# A nanobody against protein 029R of Invertebrate iridescent virus 6

A site built from both strands and helices poses a mixed chemical problem. On the uncharacterized protein 029R of Invertebrate iridescent virus 6, a largely hydrophobic strand lies near helices rich in polar and charged side chains. A binder has to cover nonpolar surface while compensating any polar groups that it takes out of water.

Target sequence, possibly one domain of the protein: MVERLGIAVEDRSPKLRKQAIRERFVLFKKNTERVEKYEYYAIRGQSIYINGRLSKLQSERYPKMIILLDIFCQPNPRNLFLRFKERIDGKSEWENNFTYAGNNIGCTKEMESDMIRIFNELDDEKRDV

Starting nanobody, 121 residues: QVQLVETGGGLVQPGGSLRLSCTASGFSIGSYFMHWVRQAPGKGLEWLSSIYEGLNQISYADSVKGRFTISRDNAKNTLYLQMNSLQPDDTAVYFCARGRTPDVFVGTHYWGQGTQVTVSS

Predicted starting complex, target first:
């Protein structure tokens, strides 16, 4: 559900209003009953709309989905998912352990925690507080 | 600036209850993973519970499941931990934290100062 059409109590604070329009990067696990080729999915969108999009995905497609990562994106000419793919590329311990189709990600269960750690490391490299 | 302030700790007898509060400023708790973690004397950090508003995603460590309840009040920007059936080994400093994942030990940079809970007969 969209948080009150983009207007919330936070709109009375300049810092919180700016946070509402900032983009978030959210990674989730689909947790489908049957095996799927791509068990993970990444979405990006303005903070005020993300929870509604997640709720709709849960109710319509993935009732058992679990959020694995939620990051407020920093201004960066290269988006976080592209940077993830570049970091994985050429690393022998990770090469061919990840597959992609659009925003879908496939990997073994053993690589899930590495995926989350790598996304966090990438965000920390460019993080402003 | 981002701040997290825990309150509500104290001395309680075994079997008793306490409710901890974590008041956040500088951000909306509804846009992050929020966690409770504790540190017993001479021990490392132990994750207890997490909440993520977007899907009402709530999780608990096995050691506290059924006794502790995490909740939030977005209007007050405050996280709570209701602790029931307290035992001496629940004695610890309790921290709240703001994170980006369900795993508080990955990518978590903002922690409160902690509040002491002592369970003693």
């Amino acid at each position: 559900m969209v948080e009150r059409l983009g207007i919330a109590v936070e709109d009375r604070s300049p810092k919180l209003r700016k946070q509402a329009i900032r983009e978030r990067f959210v990674l989730f696990k689909k947790n489908t009953e049957r095996v799927e080729k791509y068990e993970y999915y990444a979405i990006r969108g303005q903070s005020i709309y993300i929870n509604g999009r997640l709720s709709k995905l849960q109710s319509e497609r993935y009732p058992k989905m679990i959020i694995l990562l939620d990051i407020f994106c920093q201004p960066n000419p290269r988006n976080l998912f592209l940077r993830f793919k570049e970091r994985i590329d050429g690393k022998s311990e990770w090469e061919n352990n990840f597959t992609y189709a659009g925003n879908n990600i496939g990997c073994t269960k053993e690589m899930e925690s590495d995926m989350i750690r790598i996304f966090n490391e990438l965000d920390d490299e460019k993080r402003d507080v | 600036q981002v701040q997290l302030v825990e309150t509500g700790g104290g001395l309680v007898q075994p079997g008793g209850s306490l409710r901890l509060s974590c008041t956040a400023s500088g951000f909306s708790i509804g846009s992050y993973f929020m966690h409770w973690v504790r540190q017993a004397p001479g021990k490392g950090l132990e994750w207890l519970s997490s909440i993520y508003e977007g899907l009402n995603q709530i999780s608990y460590a096995d050691s506290v499941k059924g006794r502790f309840t995490i909740s939030r009040d977005n209007a007050k920007n405050t996280l709570y931990l209701q602790m029931n059936s307290l035992q001496p080994d629940d004695t610890a400093v309790y921290f709240c934290a703001r994170g980006r994942t369900p795993d508080v030990f990955v990518g978590t940079h903002y922690w409160g100062q902690g509040t002491q809970v002592t369970v003693s007969s």

Nothing was measured at the bench; all structures and effects on binding were predicted by a model. Residues are numbered sequentially along each chain, not by an antibody scheme. Each candidate was made by mutating the baseline, the best binder so far, and was compared with it.

## CDR3 and the acidic helix

The first candidate carried Arg100Glu. The arginine had paired its backbone with target Asp70, touched Ile71, hydrogen-bonded to Asn120 and formed salt bridges with Asp123 and Asp124. In essence, the mutation pushed predicted binding downward. The pose shifted, and the glutamate kept the strand contacts and reached target Lys15 but lost the helix. A carboxylate was probably unwelcome beside the target's aspartates.

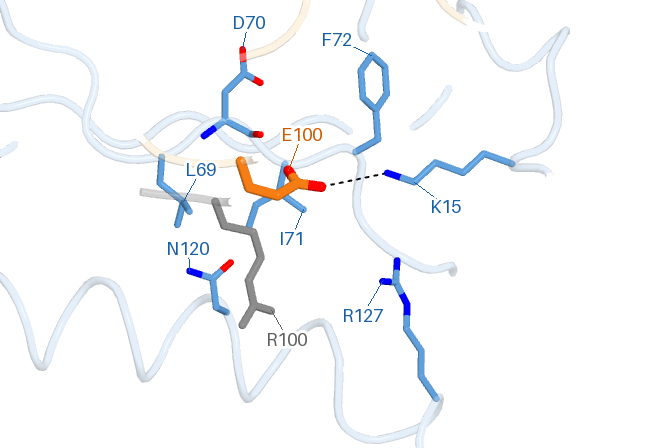
Arg100Glu near target Lys15, Asp70 and Asn120, with the old side chain gray, the new one orange and target residues blue. In every panel, a dashed line is a polar contact in that particular model; the text goes by what most predictions agree on, which may be fewer bonds.

His109Trp replaced a histidine that hydrogen-bonded to target Asp124. After this mutation, the computed affinity was lower. The tryptophan only grazed the aspartate, suggesting that the larger ring could not settle usefully at this polar spot.

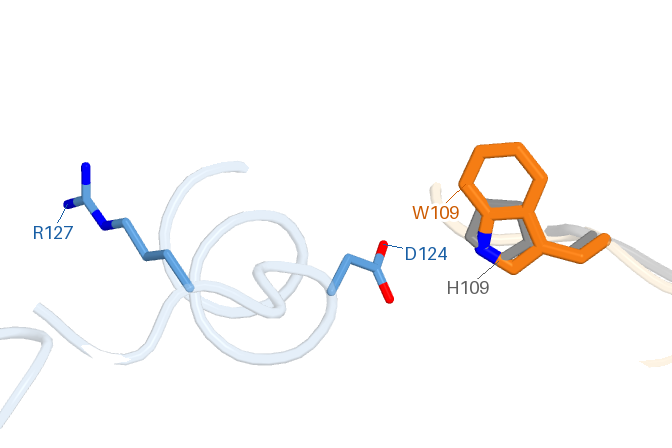
His109Trp beside target Asp124 and Arg127.

## Along the hydrophobic strand

Gln57Leu altered a CDR2 residue that lay against target Ile66 and Ile67 and hydrogen-bonded to the latter's backbone. With leucine, the binder's modelled hold loosened. The new side chain scarcely reached target Ile67, and binder Tyr52 lost contact with target Arg24 and Leu54. Even a hydrophobic strand has a polar backbone, which the amide probably served as a hydrocarbon could not.

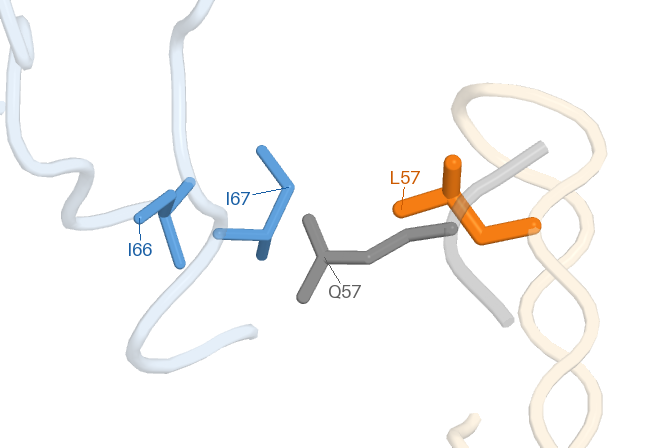
Gln57Leu beside target Ile66 and Ile67.

Thr101Ile enlarged a CDR3 residue that rested on target Ile116. The model indicated that this greatly weakened the interface. No reliable pose emerged, so contacts could not explain the result; added bulk and loss of the hydroxyl were both possible causes.

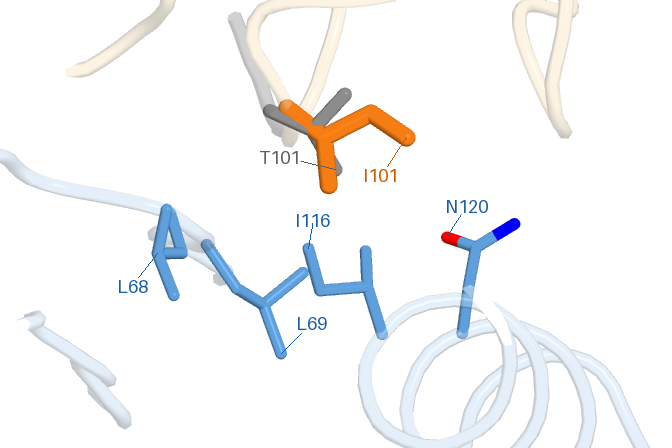
Thr101Ile with target Leu68, Leu69, Ile116 and Asn120.

## CDR1 and the neighbouring CDR2 tyrosine

Ser31Asp put a charge on a residue that touched target Phe72. In the prediction, it rendered the binder no more or less sticky. The aspartate kept that contact, which apparently did not require serine. The starting design remained the baseline.

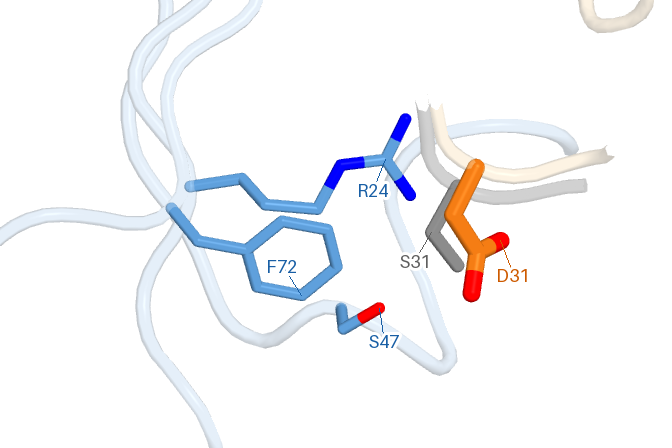
Ser31Asp with target Arg24, Ser47 and Phe72.

Gly30His added a side chain where glycine had only brushed target Asn51. With histidine present, the hold was expected to stay about the same. Contact with the asparagine remained marginal, so the ring seemed to add little, and it was not kept.

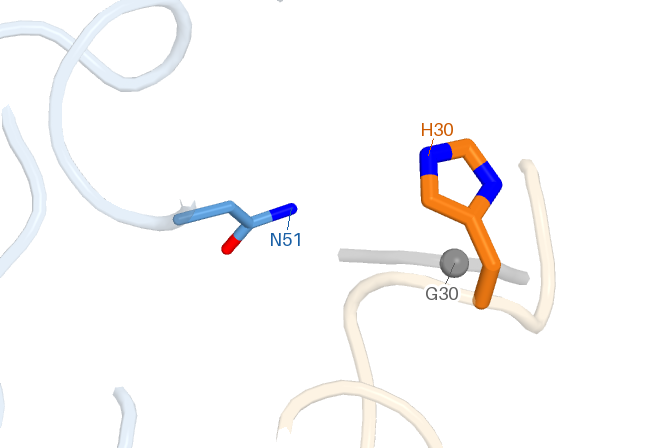
Gly30His beside target Asn51.

Tyr52Glu removed a ring that lay against target Leu54, Ile67 and Asp70 and hydrogen-bonded to Arg24 and Asp70. On balance, the mutation moved predicted binding neither up nor down. The pose was different, however, with the glutamate hydrogen-bonding to target Gln19 and forming a salt bridge with Arg22. The tie therefore said little about the value of tyrosine in the original pose, and the baseline stood.

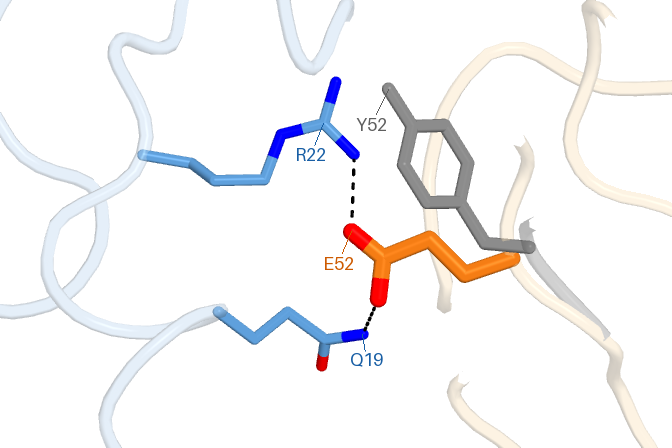
Tyr52Glu near target Gln19 and Arg22, with the old binder laid onto the new pose.

## Between the strand and the helices

Arg100Lys exchanged the cation that linked target Asp70 and Ile71 on the strand to Asn120, Asp123 and Asp124 on the helix. After the exchange, predicted affinity was higher, and this candidate became the baseline. Lysine preserved the backbone pairing, the hydrogen bond to target Asn120 and the salt bridges. Taken with the glutamate result, this suggested a preference for positive charge, although the contacts did not explain the advantage over arginine.

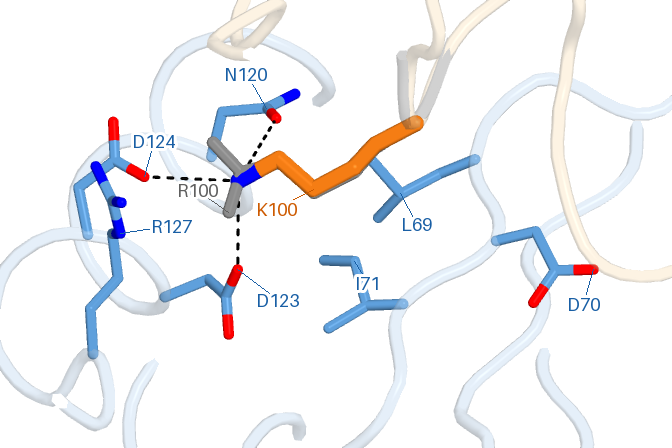
Arg100Lys among target Asp70, Asn120, Asp123 and Asp124.

The next candidate combined Tyr32Leu, Tyr52Val, Lys100Val and Gly107Tyr. Binder Tyr32 had touched target Phe72, and Tyr52 had met target Leu54, Ile67 and Asp70; the lysine had linked strand and helix, while the glycine grazed target Asn120. With these mutations, the computed hold loosened sharply, and the binder could not be placed with confidence. Losing the cation and the original aromatic contacts was a plausible cause, but no single mutation could be blamed.

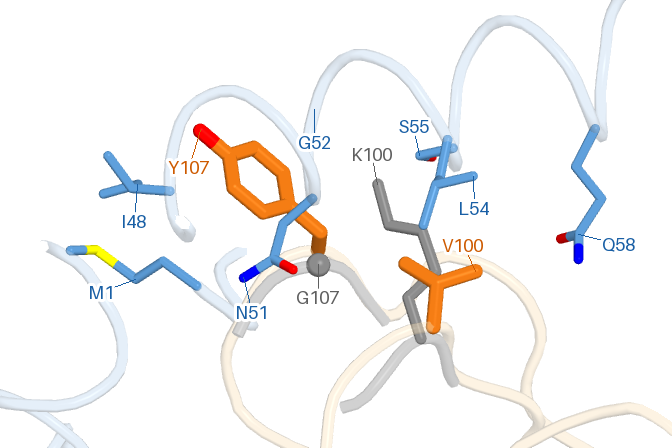
Lys100Val and Gly107Tyr near target Asn51, Leu54, Ser55 and Gln58, with the old binder laid onto the new pose.

## The loops over the nonpolar surface

Leu55Val shortened a CDR2 side chain nestled among target Leu54, Gln58, Met65 and Ile67. The model indicated a much stronger interface, and the mutation joined the baseline. Valine kept those neighbours and added a hydrogen bond from its backbone to target Gln58. It may have suited the loop as it then stood, but the modest change in contacts did not account for so large a gain.

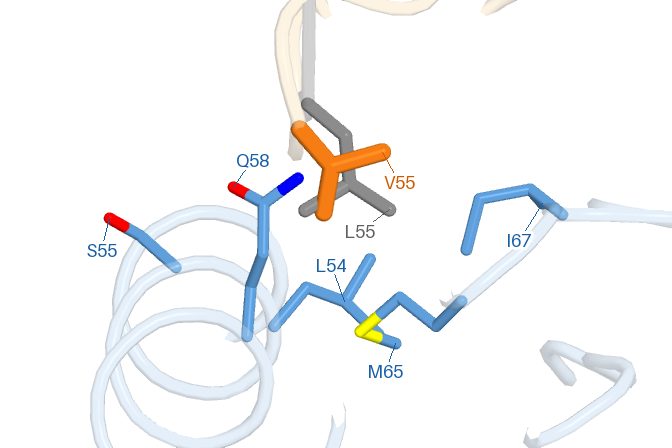
Leu55Val among target Leu54, Gln58, Met65 and Ile67.

Gly54Pro, Pro102Val, Asp103Tyr and Val106Ile came together. The glycine had skimmed target Asn51, Leu54 and Ser55, the proline touched target Leu68, the aspartate had no steady partner, and the valine met target Asn120. As modelled, the set rendered the binder slightly stickier, and all four were carried forward.

Binder Pro54 now rested on target Asn51, while Val102 paired its backbone with target Leu68, plausibly using the amide hydrogen that proline lacks. Binder Tyr103 hydrogen-bonded to target Glu112 and covered Ser113 and Ile116, and binder Ile106 spanned target Ile116, Arg117 and Asn120. Any of these could have contributed, since none was tested alone.

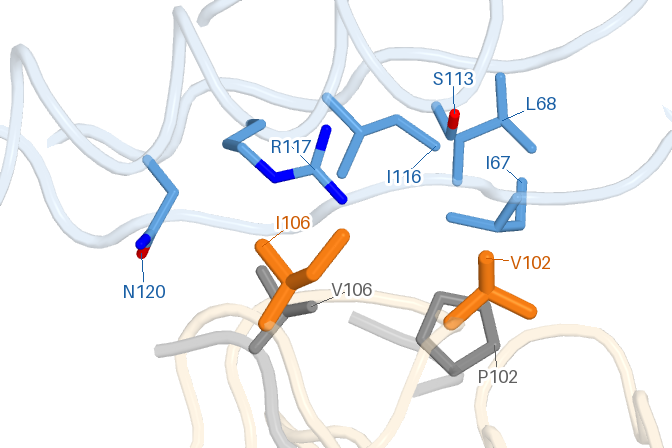
Val106Ile and Pro102Val with target Leu68, Ile116, Arg117 and Asn120.

Phe33Lys replaced a CDR1 ring that lay across target Ile67, Leu68 and Leu69. Put simply, it drove predicted binding steeply downward. Lysine made only glancing contact with target Ile67, and CDR3 lost contacts with target Glu112 and Ile116. A flexible, charged chain was probably a poor substitute for a broad aromatic face on this nonpolar stretch.

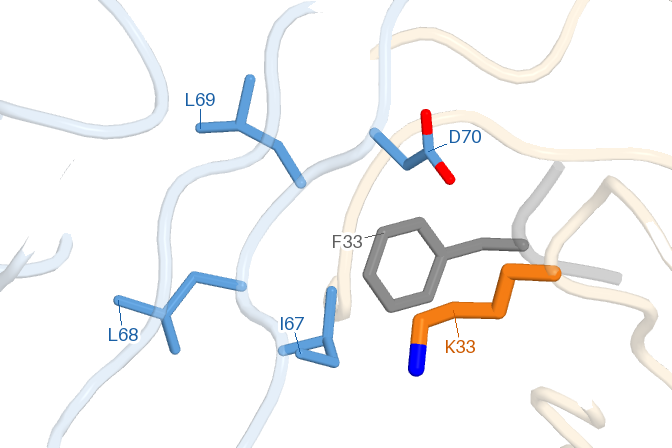
Phe33Lys beside target Ile67, Leu68, Leu69 and Asp70.

## The polar helical flanks

Pro54His changed the residue resting on target Asn51. Afterwards, the computed affinity was about the same, and proline stayed. Histidine added a hydrogen bond to the asparagine, but losses elsewhere, including the bond from binder His109 to target Asp124, may have offset it.

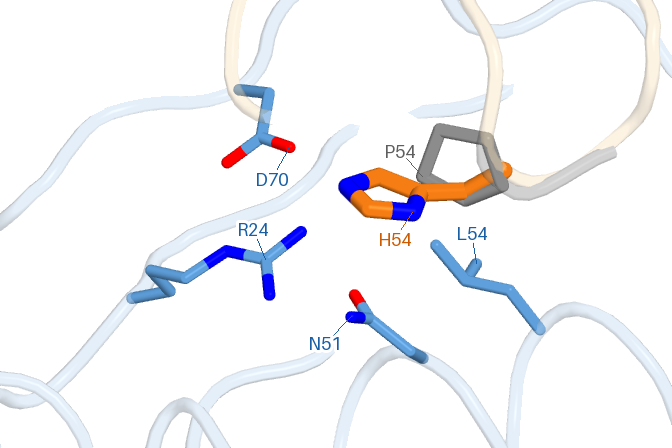
Pro54His with target Arg24, Asn51, Leu54 and Asp70.

Another candidate combined Ser31Asp, Val55Leu, Lys100Arg and His109Asp. The serine had touched target Phe72, and the valine target Leu54, Gln58 and Ile67. The lysine had paired with target Asp123 and Asp124, close to the like charge of Arg127, and the histidine had bonded to target Asp124. With all four mutations, the predicted hold was essentially unchanged, and the baseline was retained.

Binder Asp31 kept its contact and Arg100 its salt bridges. Leu55 lost the backbone hydrogen bond but reached target Ser55 and Met65, while binder Asp109 found no steady partner. The histidine's bond thus seemed dispensable in this combination, although opposing effects could have cancelled.

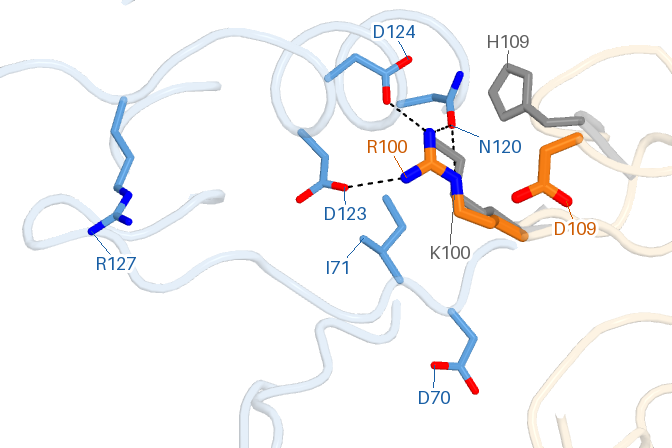
Lys100Arg and His109Asp with target Asp70, Asp123, Asp124 and Arg127.

## The CDR2 turn

Pro54Val removed the ring that lay on target Asn51. The model left the interface about as strong as before. Valine also touched target Leu54 and hydrogen-bonded through its backbone to target Ser55, but CDR3 contacts with target Glu112 and Ile116 were lost. The trade appeared even, and proline was kept.

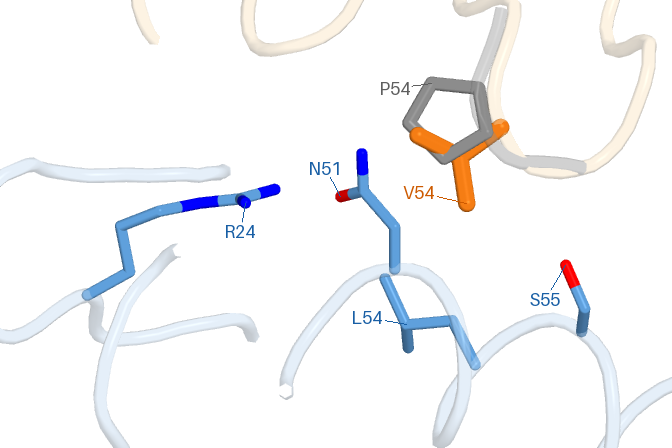
Pro54Val with target Arg24, Asn51, Leu54 and Ser55.

Val55Met lengthened the residue that touched target Leu54, Gln58 and Ile67 and made a backbone hydrogen bond to the glutamine. In the calculation, it rendered the binder neither more nor less sticky, and it was not adopted. Methionine kept the same neighbours without the hydrogen bond, suggesting that nonpolar contact sufficed here.

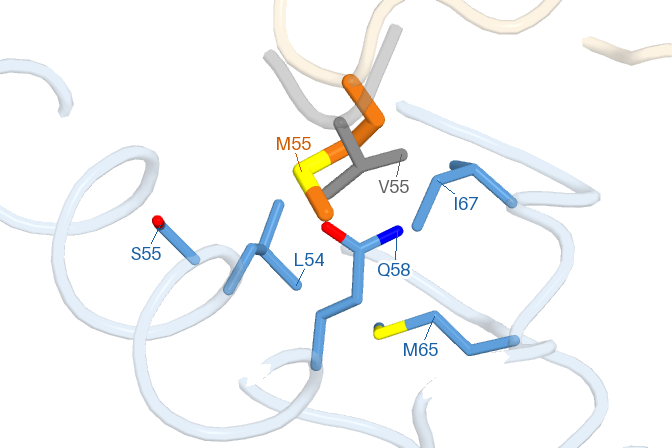
Val55Met among target Leu54, Gln58, Met65 and Ile67.

Val55Leu, now on its own, returned leucine to the valine's place against target Leu54, Gln58 and Ile67. With leucine present, the hold was expected to remain much the same, so valine stayed. Leucine gave up target Gln58 and gained Ser55 and Met65. Valine's earlier advantage therefore seemed to depend on context, perhaps on whether glycine or proline preceded it.

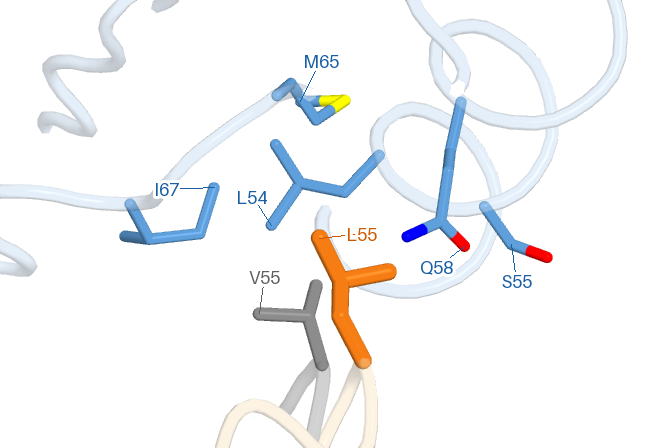
Val55Leu among target Leu54, Ser55, Met65 and Ile67.

Val55Tyr placed an aromatic ring where valine met target Leu54, Gln58 and Ile67. Overall, it pushed predicted binding downward. Tyrosine kept those neighbours and reached target Met65, but the backbone hydrogen bond disappeared, CDR1 lost target Phe72, and binder Tyr52 lost target Leu54. The rigid ring may have been accommodated only by displacing other parts of the binder.

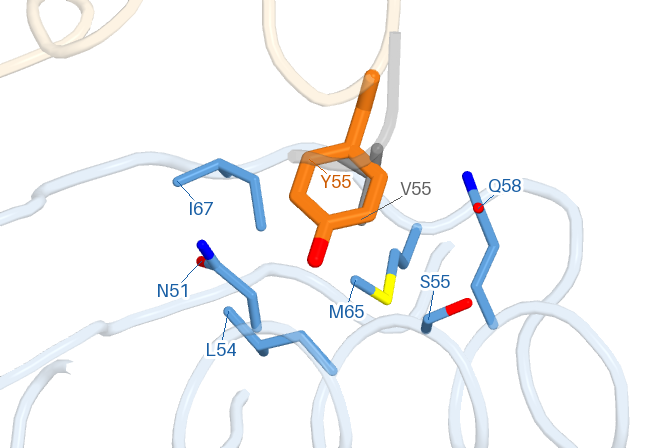
Val55Tyr among target Leu54, Gln58, Met65 and Ile67.

## The interface as a whole

The best design carried Gly54Pro, Leu55Val, Arg100Lys, Pro102Val, Asp103Tyr and Val106Ile. It was predicted to bind far better than the start, with a confidently modelled interface.

Final sequence: QVQLVETGGGLVQPGGSLRLSCTASGFSIGSYFMHWVRQAPGKGLEWLSSIYEPVNQISYADSVKGRFTISRDNAKNTLYLQMNSLQPDDTAVYFCARGKTVYVFIGTHYWGQGTQVTVSS

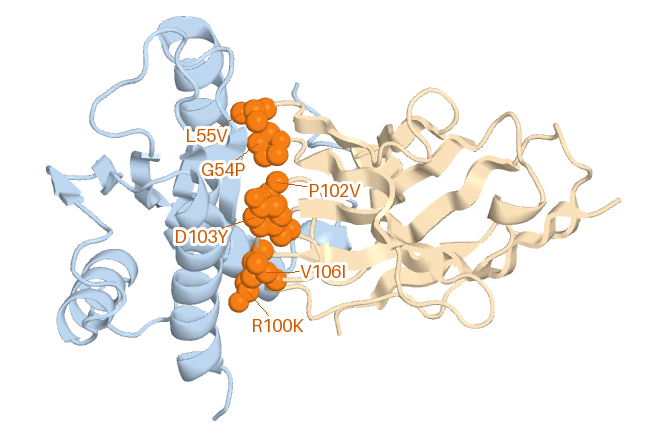
The final complex, with the target pale blue, the binder pale orange and side chains that differ from the start as orange spheres.

Along the target's strand, the predictions favored a binder with aromatic Phe33 over the nonpolar side chains, Gln57 bonding to the backbone, and a small threonine at 101. They favored a cation at binder position 100 facing target Asp123 and Asp124, with lysine ahead in the direct comparison. Position 55 suited a nonaromatic hydrophobic residue: valine led at first, while leucine and methionine matched it in the later background. Binder Pro54, Val102, Tyr103 and Ile106 brought a slight predicted benefit as a group, and positions 30, 31 and 54 tolerated the alternatives tried singly.

The predictions disfavored an acid at binder position 100, leucine at 57, tyrosine at 55 and tryptophan at 109. They weighed most heavily against lysine at 33, isoleucine at 101, and the combination that removed Tyr32, Tyr52 and Lys100 while enlarging Gly107.